# Two Helices on a DUF5615 Domain: Reading an Interface Residue by Residue

## The starting pose

The target was a DUF5615 domain-containing protein from Bacteroidota, possibly one domain of a longer chain. The binder was a minibinder of 80 residues. Every structure and every outcome described here was computed; nothing was measured at the bench.

Target sequence: MKVLLDENIDIRFRNAFDNTGHEVFTVRYMGWNGIKNGQLLRLMQQEAFDVLIAVDKNLPYQQNADTLPVSVLILDVRKNVLTQLQLFVPLILERLANDLPKEMATLRIA

Starting design: SAIRAAAIARFYKEMTKKLEEYMRKAAAINRRRQQQQQQQQGQGDGEEEEQFEREQQELDEAWDKPFKKYSPEVIAALAQ

In the modelled complex, two binder helices met the target, mostly along a target helix that includes T83, Q86, L87, P90 and L93. From binder helix 1, I8 packed against the target's P90 and E94, F11 against L87 and P90, L19 against Q84, and Y22 against T83. Y12 lay against P90 and hydrogen-bonded to the backbone of L87.

From binder helix 2, W63 packed on T83 and L87 and hydrogen-bonded to Q86. F67 met A16, Q86 and V89, V74 met P90, I75 met T20 in a target loop, and L78 met L93. The surface facing the binder was therefore largely apolar, with polar groups among the apolar ones.

## W63 and L78 on helix 2

The first mutant carried W63N. The tryptophan it replaced packed on the target's T83 and L87 and hydrogen-bonded to Q86. The mutant was predicted to come out far behind the starting design, which remained the reference. The model gave no trustworthy placement for N63, so its contacts could not be read. A likely reason is that asparagine, small and polar, cannot replace the broad apolar surface of tryptophan.

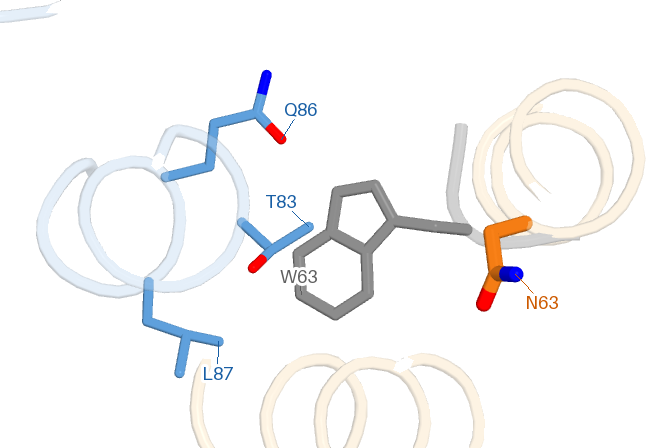
W63N, with the old side chain in gray, the new one in orange and the target's T83, Q86 and L87 in blue, drawn on the earlier design's pose. Dashes in these pictures mark polar contacts in a single prediction; the description keeps to bonds found in a majority of the models.

The next mutant carried L78F. L78 had packed on the target's L93 alone. With the replacement in place, the binder plausibly bound the target better, by the model's estimate, and L78F was carried forward. F78 kept L93 and added E94 and A97, while F67 lost its contact with V89. The larger aromatic side chain probably covered more of the target.

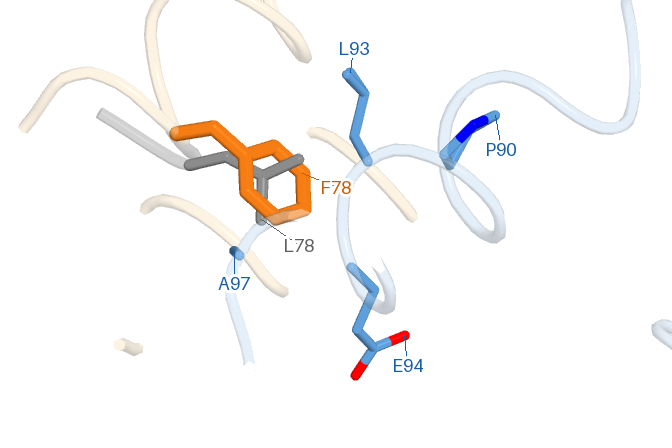
L78F beside the target's P90, L93, E94 and A97.

## F11 on helix 1

On the best design so far, now containing L78F, the next mutant tested F11V. F11 packed on the target's L87 and P90. Predicted binding dropped sharply, and the replacement was not kept. No reliable pose emerged for V11. Valine is also apolar, but it is smaller and has no ring, which may have left L87 and P90 poorly covered.

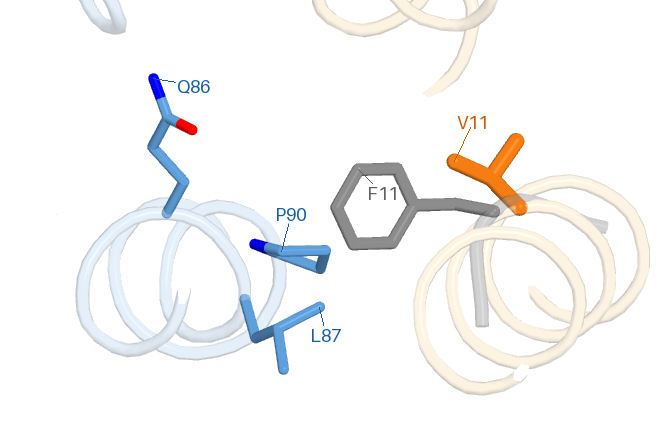
F11V near the target's Q86, L87 and P90, drawn on the earlier design's pose.

F11D was tried at the same position, replacing the same contacts with L87 and P90. It presumably made the binder far inferior to the best design so far, according to the prediction, and it was set aside. The placement of D11 was again too uncertain to interpret. A negative charge facing two apolar target residues is a plausible cause.

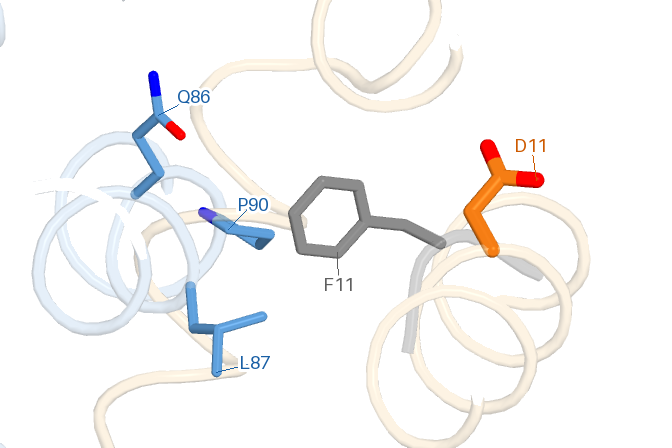
F11D near the target's Q86, L87 and P90, drawn on the earlier design's pose.

## W63, M23 and F67 across both helices

W63N was then tested again, this time with F78 present. W63 still packed on the target's T83 and L87 and hydrogen-bonded to Q86. Measured against the best design so far, the predicted outcome was a large loss, and W63 stayed. N63 had no dependable pose here either. The added phenylalanine at 78 evidently did not make up for the missing tryptophan in the model.

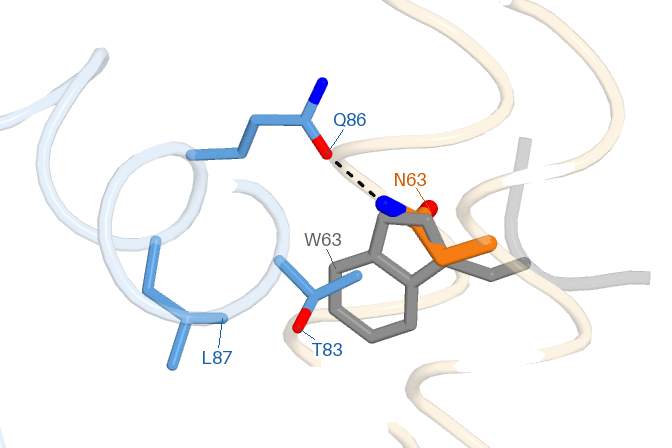
W63N in the design containing F78, with the target's T83, Q86 and L87.

Another mutant carried M23D, on helix 1. M23 had made only slight contact with the target's K79. The mutant was expected to track the best design so far closely, so the design was left unchanged. D23 came only lightly against Q84. One weak contact had been exchanged for another, which fits the lack of change.

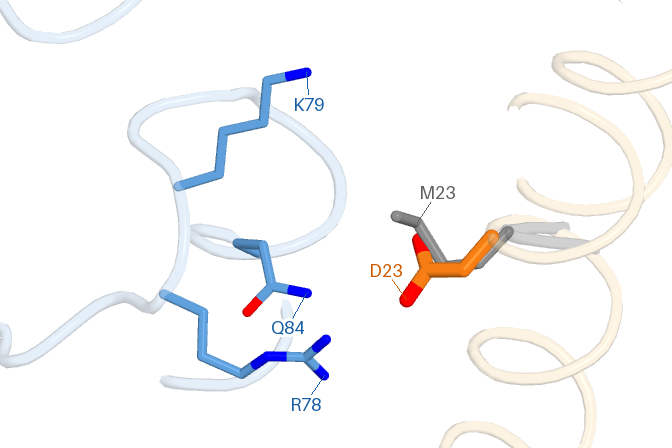
M23D near the target's R78, K79 and Q84.

F67L came next, on helix 2. In the best design so far, F67 packed on the target's A16 and Q86. The mutant was predicted to come out well behind, and F67 was retained. L67 could not be placed with confidence. Leucine is apolar but lacks an aromatic ring, and that loss may have mattered.

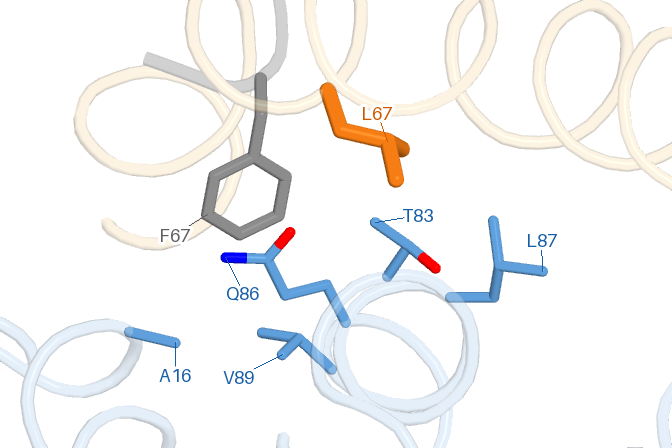
F67L near the target's A16, T83, Q86, L87 and V89.

F67Y kept a ring at the same position, where F67 met A16 and Q86. The model suggested that this mutant bound the target about as well as before, and F67 was kept. Y67 still packed on Q86 but no longer on A16. Retaining the aromatic ring was probably enough to offset that lost contact.

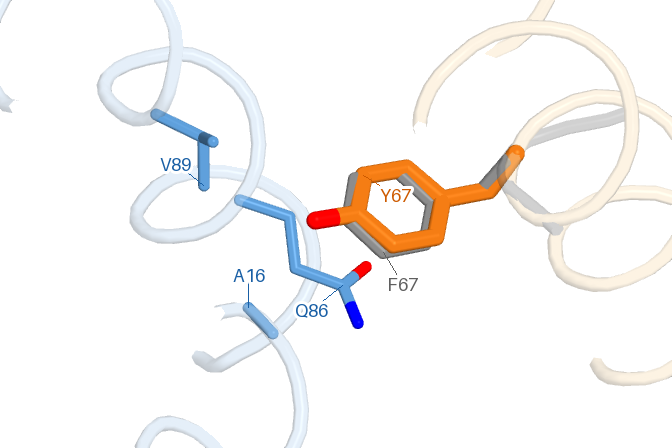
F67Y near the target's A16, Q86 and V89.

The next mutant placed valine at 63. W63V removed the side chain that packed on the target's T83 and L87 and hydrogen-bonded to Q86. Predicted binding fell steeply, and W63 remained. V63 had no trustworthy pose. Since valine is apolar, polarity alone cannot account for the trouble at this position; lost size is the likelier common factor.

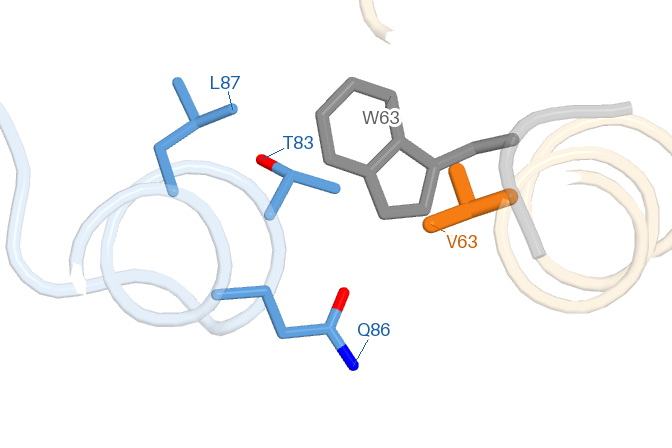
W63V near the target's T83, Q86 and L87, drawn on the earlier design's pose.

## V74 and I8 beside the target's P90

V74I enlarged an apolar side chain on helix 2. V74 packed on the target's P90. The replacement presumably made the binder inferior to the best design so far, by a plain margin in the prediction, and it was not adopted. I74 still packed on P90, so the listed contacts do not explain the decline. The extra bulk may have fitted less well.

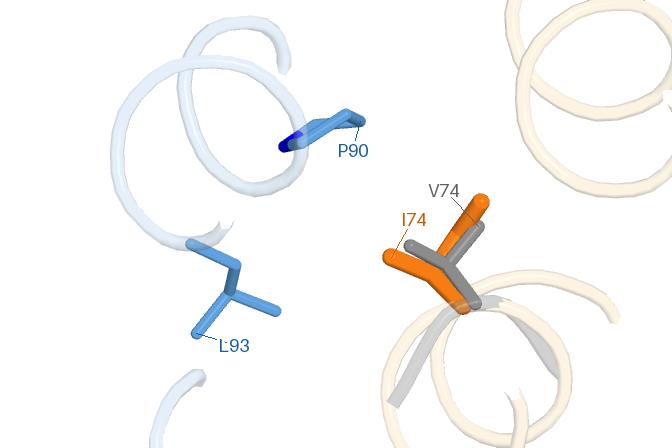
V74I near the target's P90 and L93.

V74A went the other way in size, again replacing the valine that met P90. Set against the best design so far, the predicted outcome was a large loss, and V74 stayed. A74 had no reliable pose. Alanine probably offered too little apolar surface; together with V74I, this suggests that valine's size suited the site.

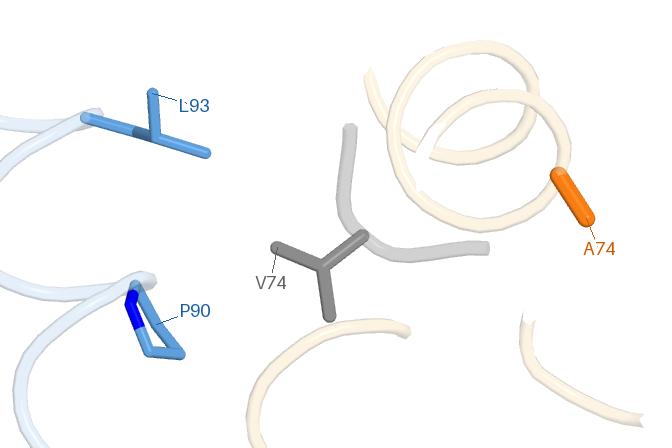
V74A near the target's P90 and L93, drawn on the earlier design's pose.

I8P changed a residue on helix 1 that packed on the target's P90. The mutant was expected to underperform the best design so far by a wide margin, and I8 was kept. The model could not settle P8 into a confident position. Proline tends to disrupt helices, so the damage may have reached beyond this one contact.

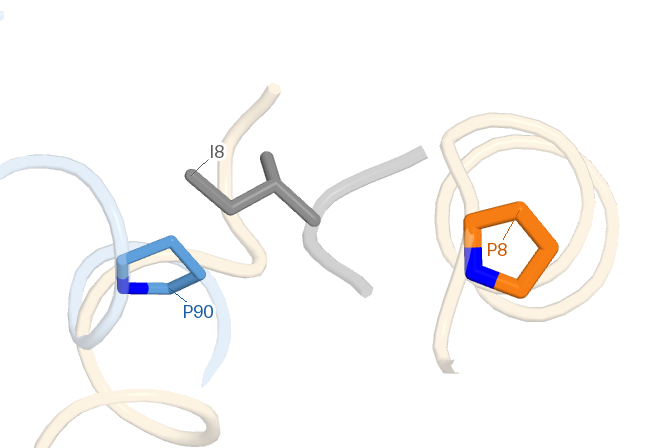
I8P near the target's P90, drawn on the earlier design's pose.

## M23, W63 and I75

M23E returned to the helix 1 position where methionine only grazed the target's K79. The mutant was predicted to come out ahead of the best design so far, and M23E joined L78F in the design carried forward. E23 formed a salt bridge with the target's R78 and a hydrogen bond to Q84. Aspartate has the same charge but a shorter side chain, which may be why D23 had not made these contacts.

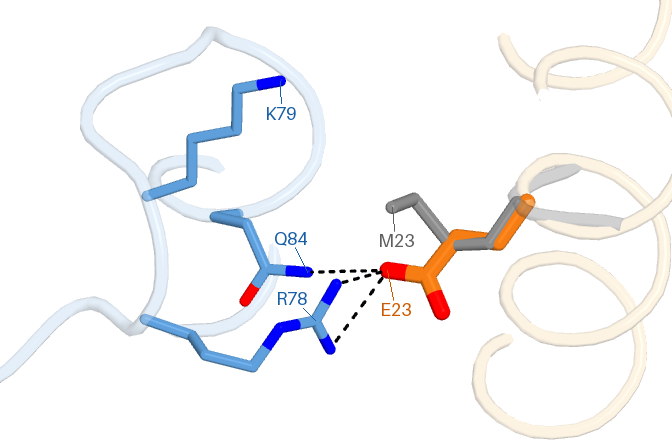
M23E near the target's R78, K79 and Q84.

W63F was then tested on the design with both E23 and F78. W63 packed on the target's T83 and L87 and hydrogen-bonded to Q86. The mutant plausibly bound the target far worse, in the model's judgment, and was dropped. F63 kept only T83. Elsewhere, Y12 gained I109 while I8 lost E94. Phenylalanine is aromatic but smaller than tryptophan and cannot form a side-chain hydrogen bond, so both losses may have contributed.

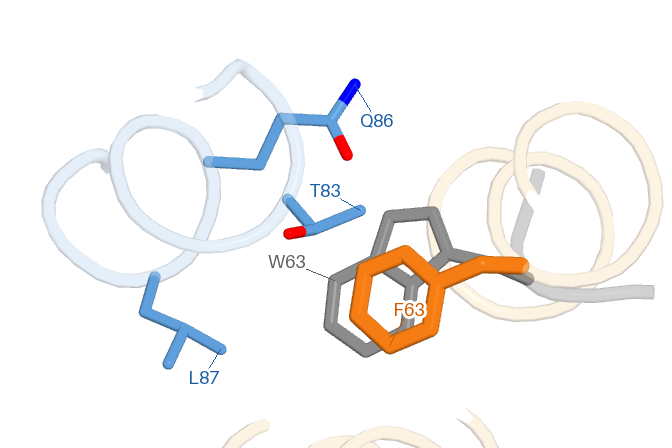
W63F near the target's T83, Q86 and L87.

I75Y replaced the helix 2 isoleucine that packed on the target's T20. Predicted binding dropped by a large amount, and I75 was retained. Yet Y75 packed on A16, T20, V89 and L93 and hydrogen-bonded to the backbone of A16. Y12 gained I109 and L19 gained L87, while I8 lost E94 and F67 lost A16. The count of new contacts does not explain the result; the bulkier tyrosine may have disturbed its neighbors.

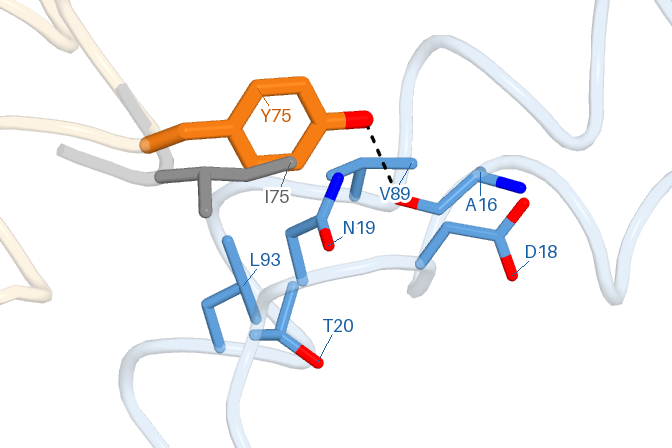
I75Y near the target's A16, D18, N19, T20, V89 and L93.

## N30, D64 and E48, away from steady contact

N30D altered a helix 1 residue with no steady contact to the target. It presumably left the binder far inferior to the best design so far, as predicted, and N30 stayed. D30 had no confident pose. With no target contact lost, the interface offers no explanation.

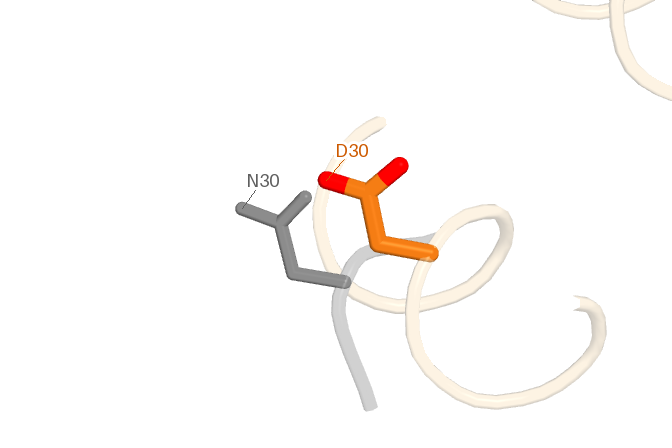
N30D, with no target residue close enough to be drawn.

D64Q changed a helix 2 residue that also lacked steady target contact. Relative to the best design so far, the predicted outcome was a large loss, and D64 was kept. Q64 could not be placed reliably. The replacement removed a negative charge, but the contacts do not show why that should matter.

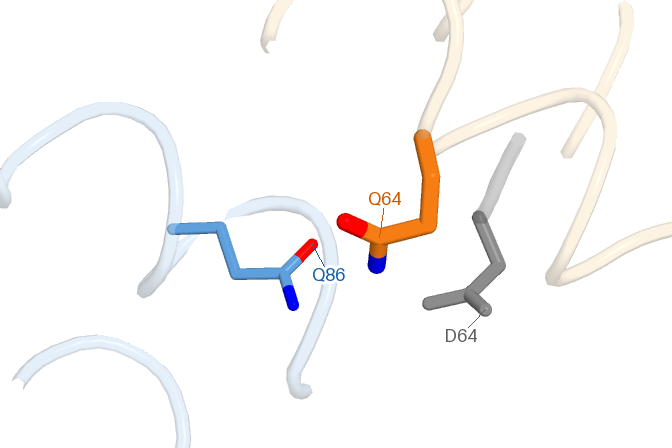
D64Q near the target's Q86.

E48Q also removed a negative charge from helix 2, at a residue without steady target contact. The mutant was expected to track the best design so far closely, and E48 stayed. Q48 made no steady contact either, consistent with a site that matters little to the interface.

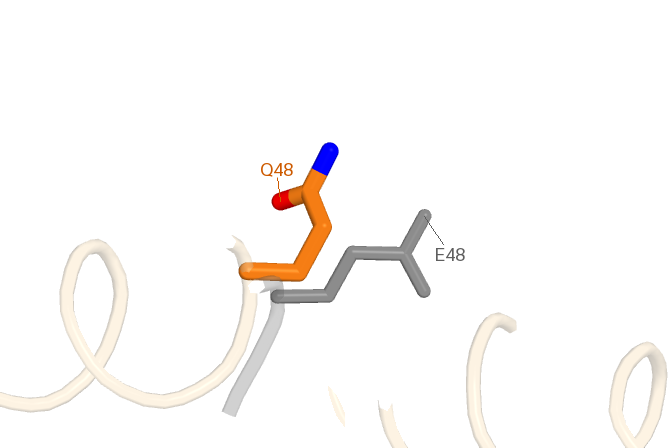
E48Q, with no target residue close enough to be drawn.

## The resulting interface

The overall best design was the one carrying L78F + M23E, predicted to bind far better than the starting design. F78 packed on the target's L93, E94 and A97, and E23 engaged R78 and Q84. The contacts of I8, F11, Y12, Y22, W63, V74 and I75 matched those at the start, while F67 held A16 and Q86.

Final design: SAIRAAAIARFYKEMTKKLEEYERKAAAINRRRQQQQQQQQGQGDGEEEEQFEREQQELDEAWDKPFKKYSPEVIAAFAQ

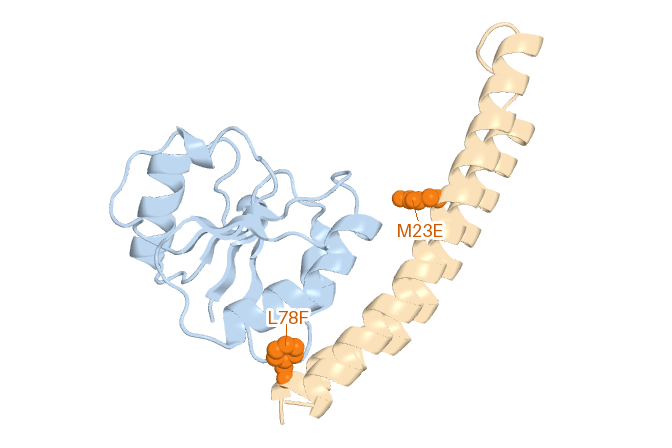
The whole final complex, with the target in pale blue, the binder in pale orange and the changed side chains, E23 and F78, as orange spheres.

## What this target wants from a binder

The predictions favor a mostly apolar, aromatic-rich face against the target helix around T83 to A97. Position 63 carried much of it: asparagine, valine and phenylalanine all fell far short of tryptophan. Position 11 favored phenylalanine over valine or aspartate. Position 67 favored an aromatic ring, with tyrosine about equal to phenylalanine and leucine far worse. Position 78 gained from phenylalanine over leucine.

Fit mattered as well as size. Position 74 favored valine over both isoleucine and alanine, and position 75 favored isoleucine over a tyrosine that made more contacts. At position 8, the predictions advise against proline, though no other replacement was tried there.

Near the target's R78 and Q84, position 23 favored glutamate; aspartate brought no gain. N30 and D64 are best left alone, for reasons the contacts do not reveal, whereas E48 tolerated glutamine. Y12 and Y22 were never varied, so their importance rests on their modelled contacts alone.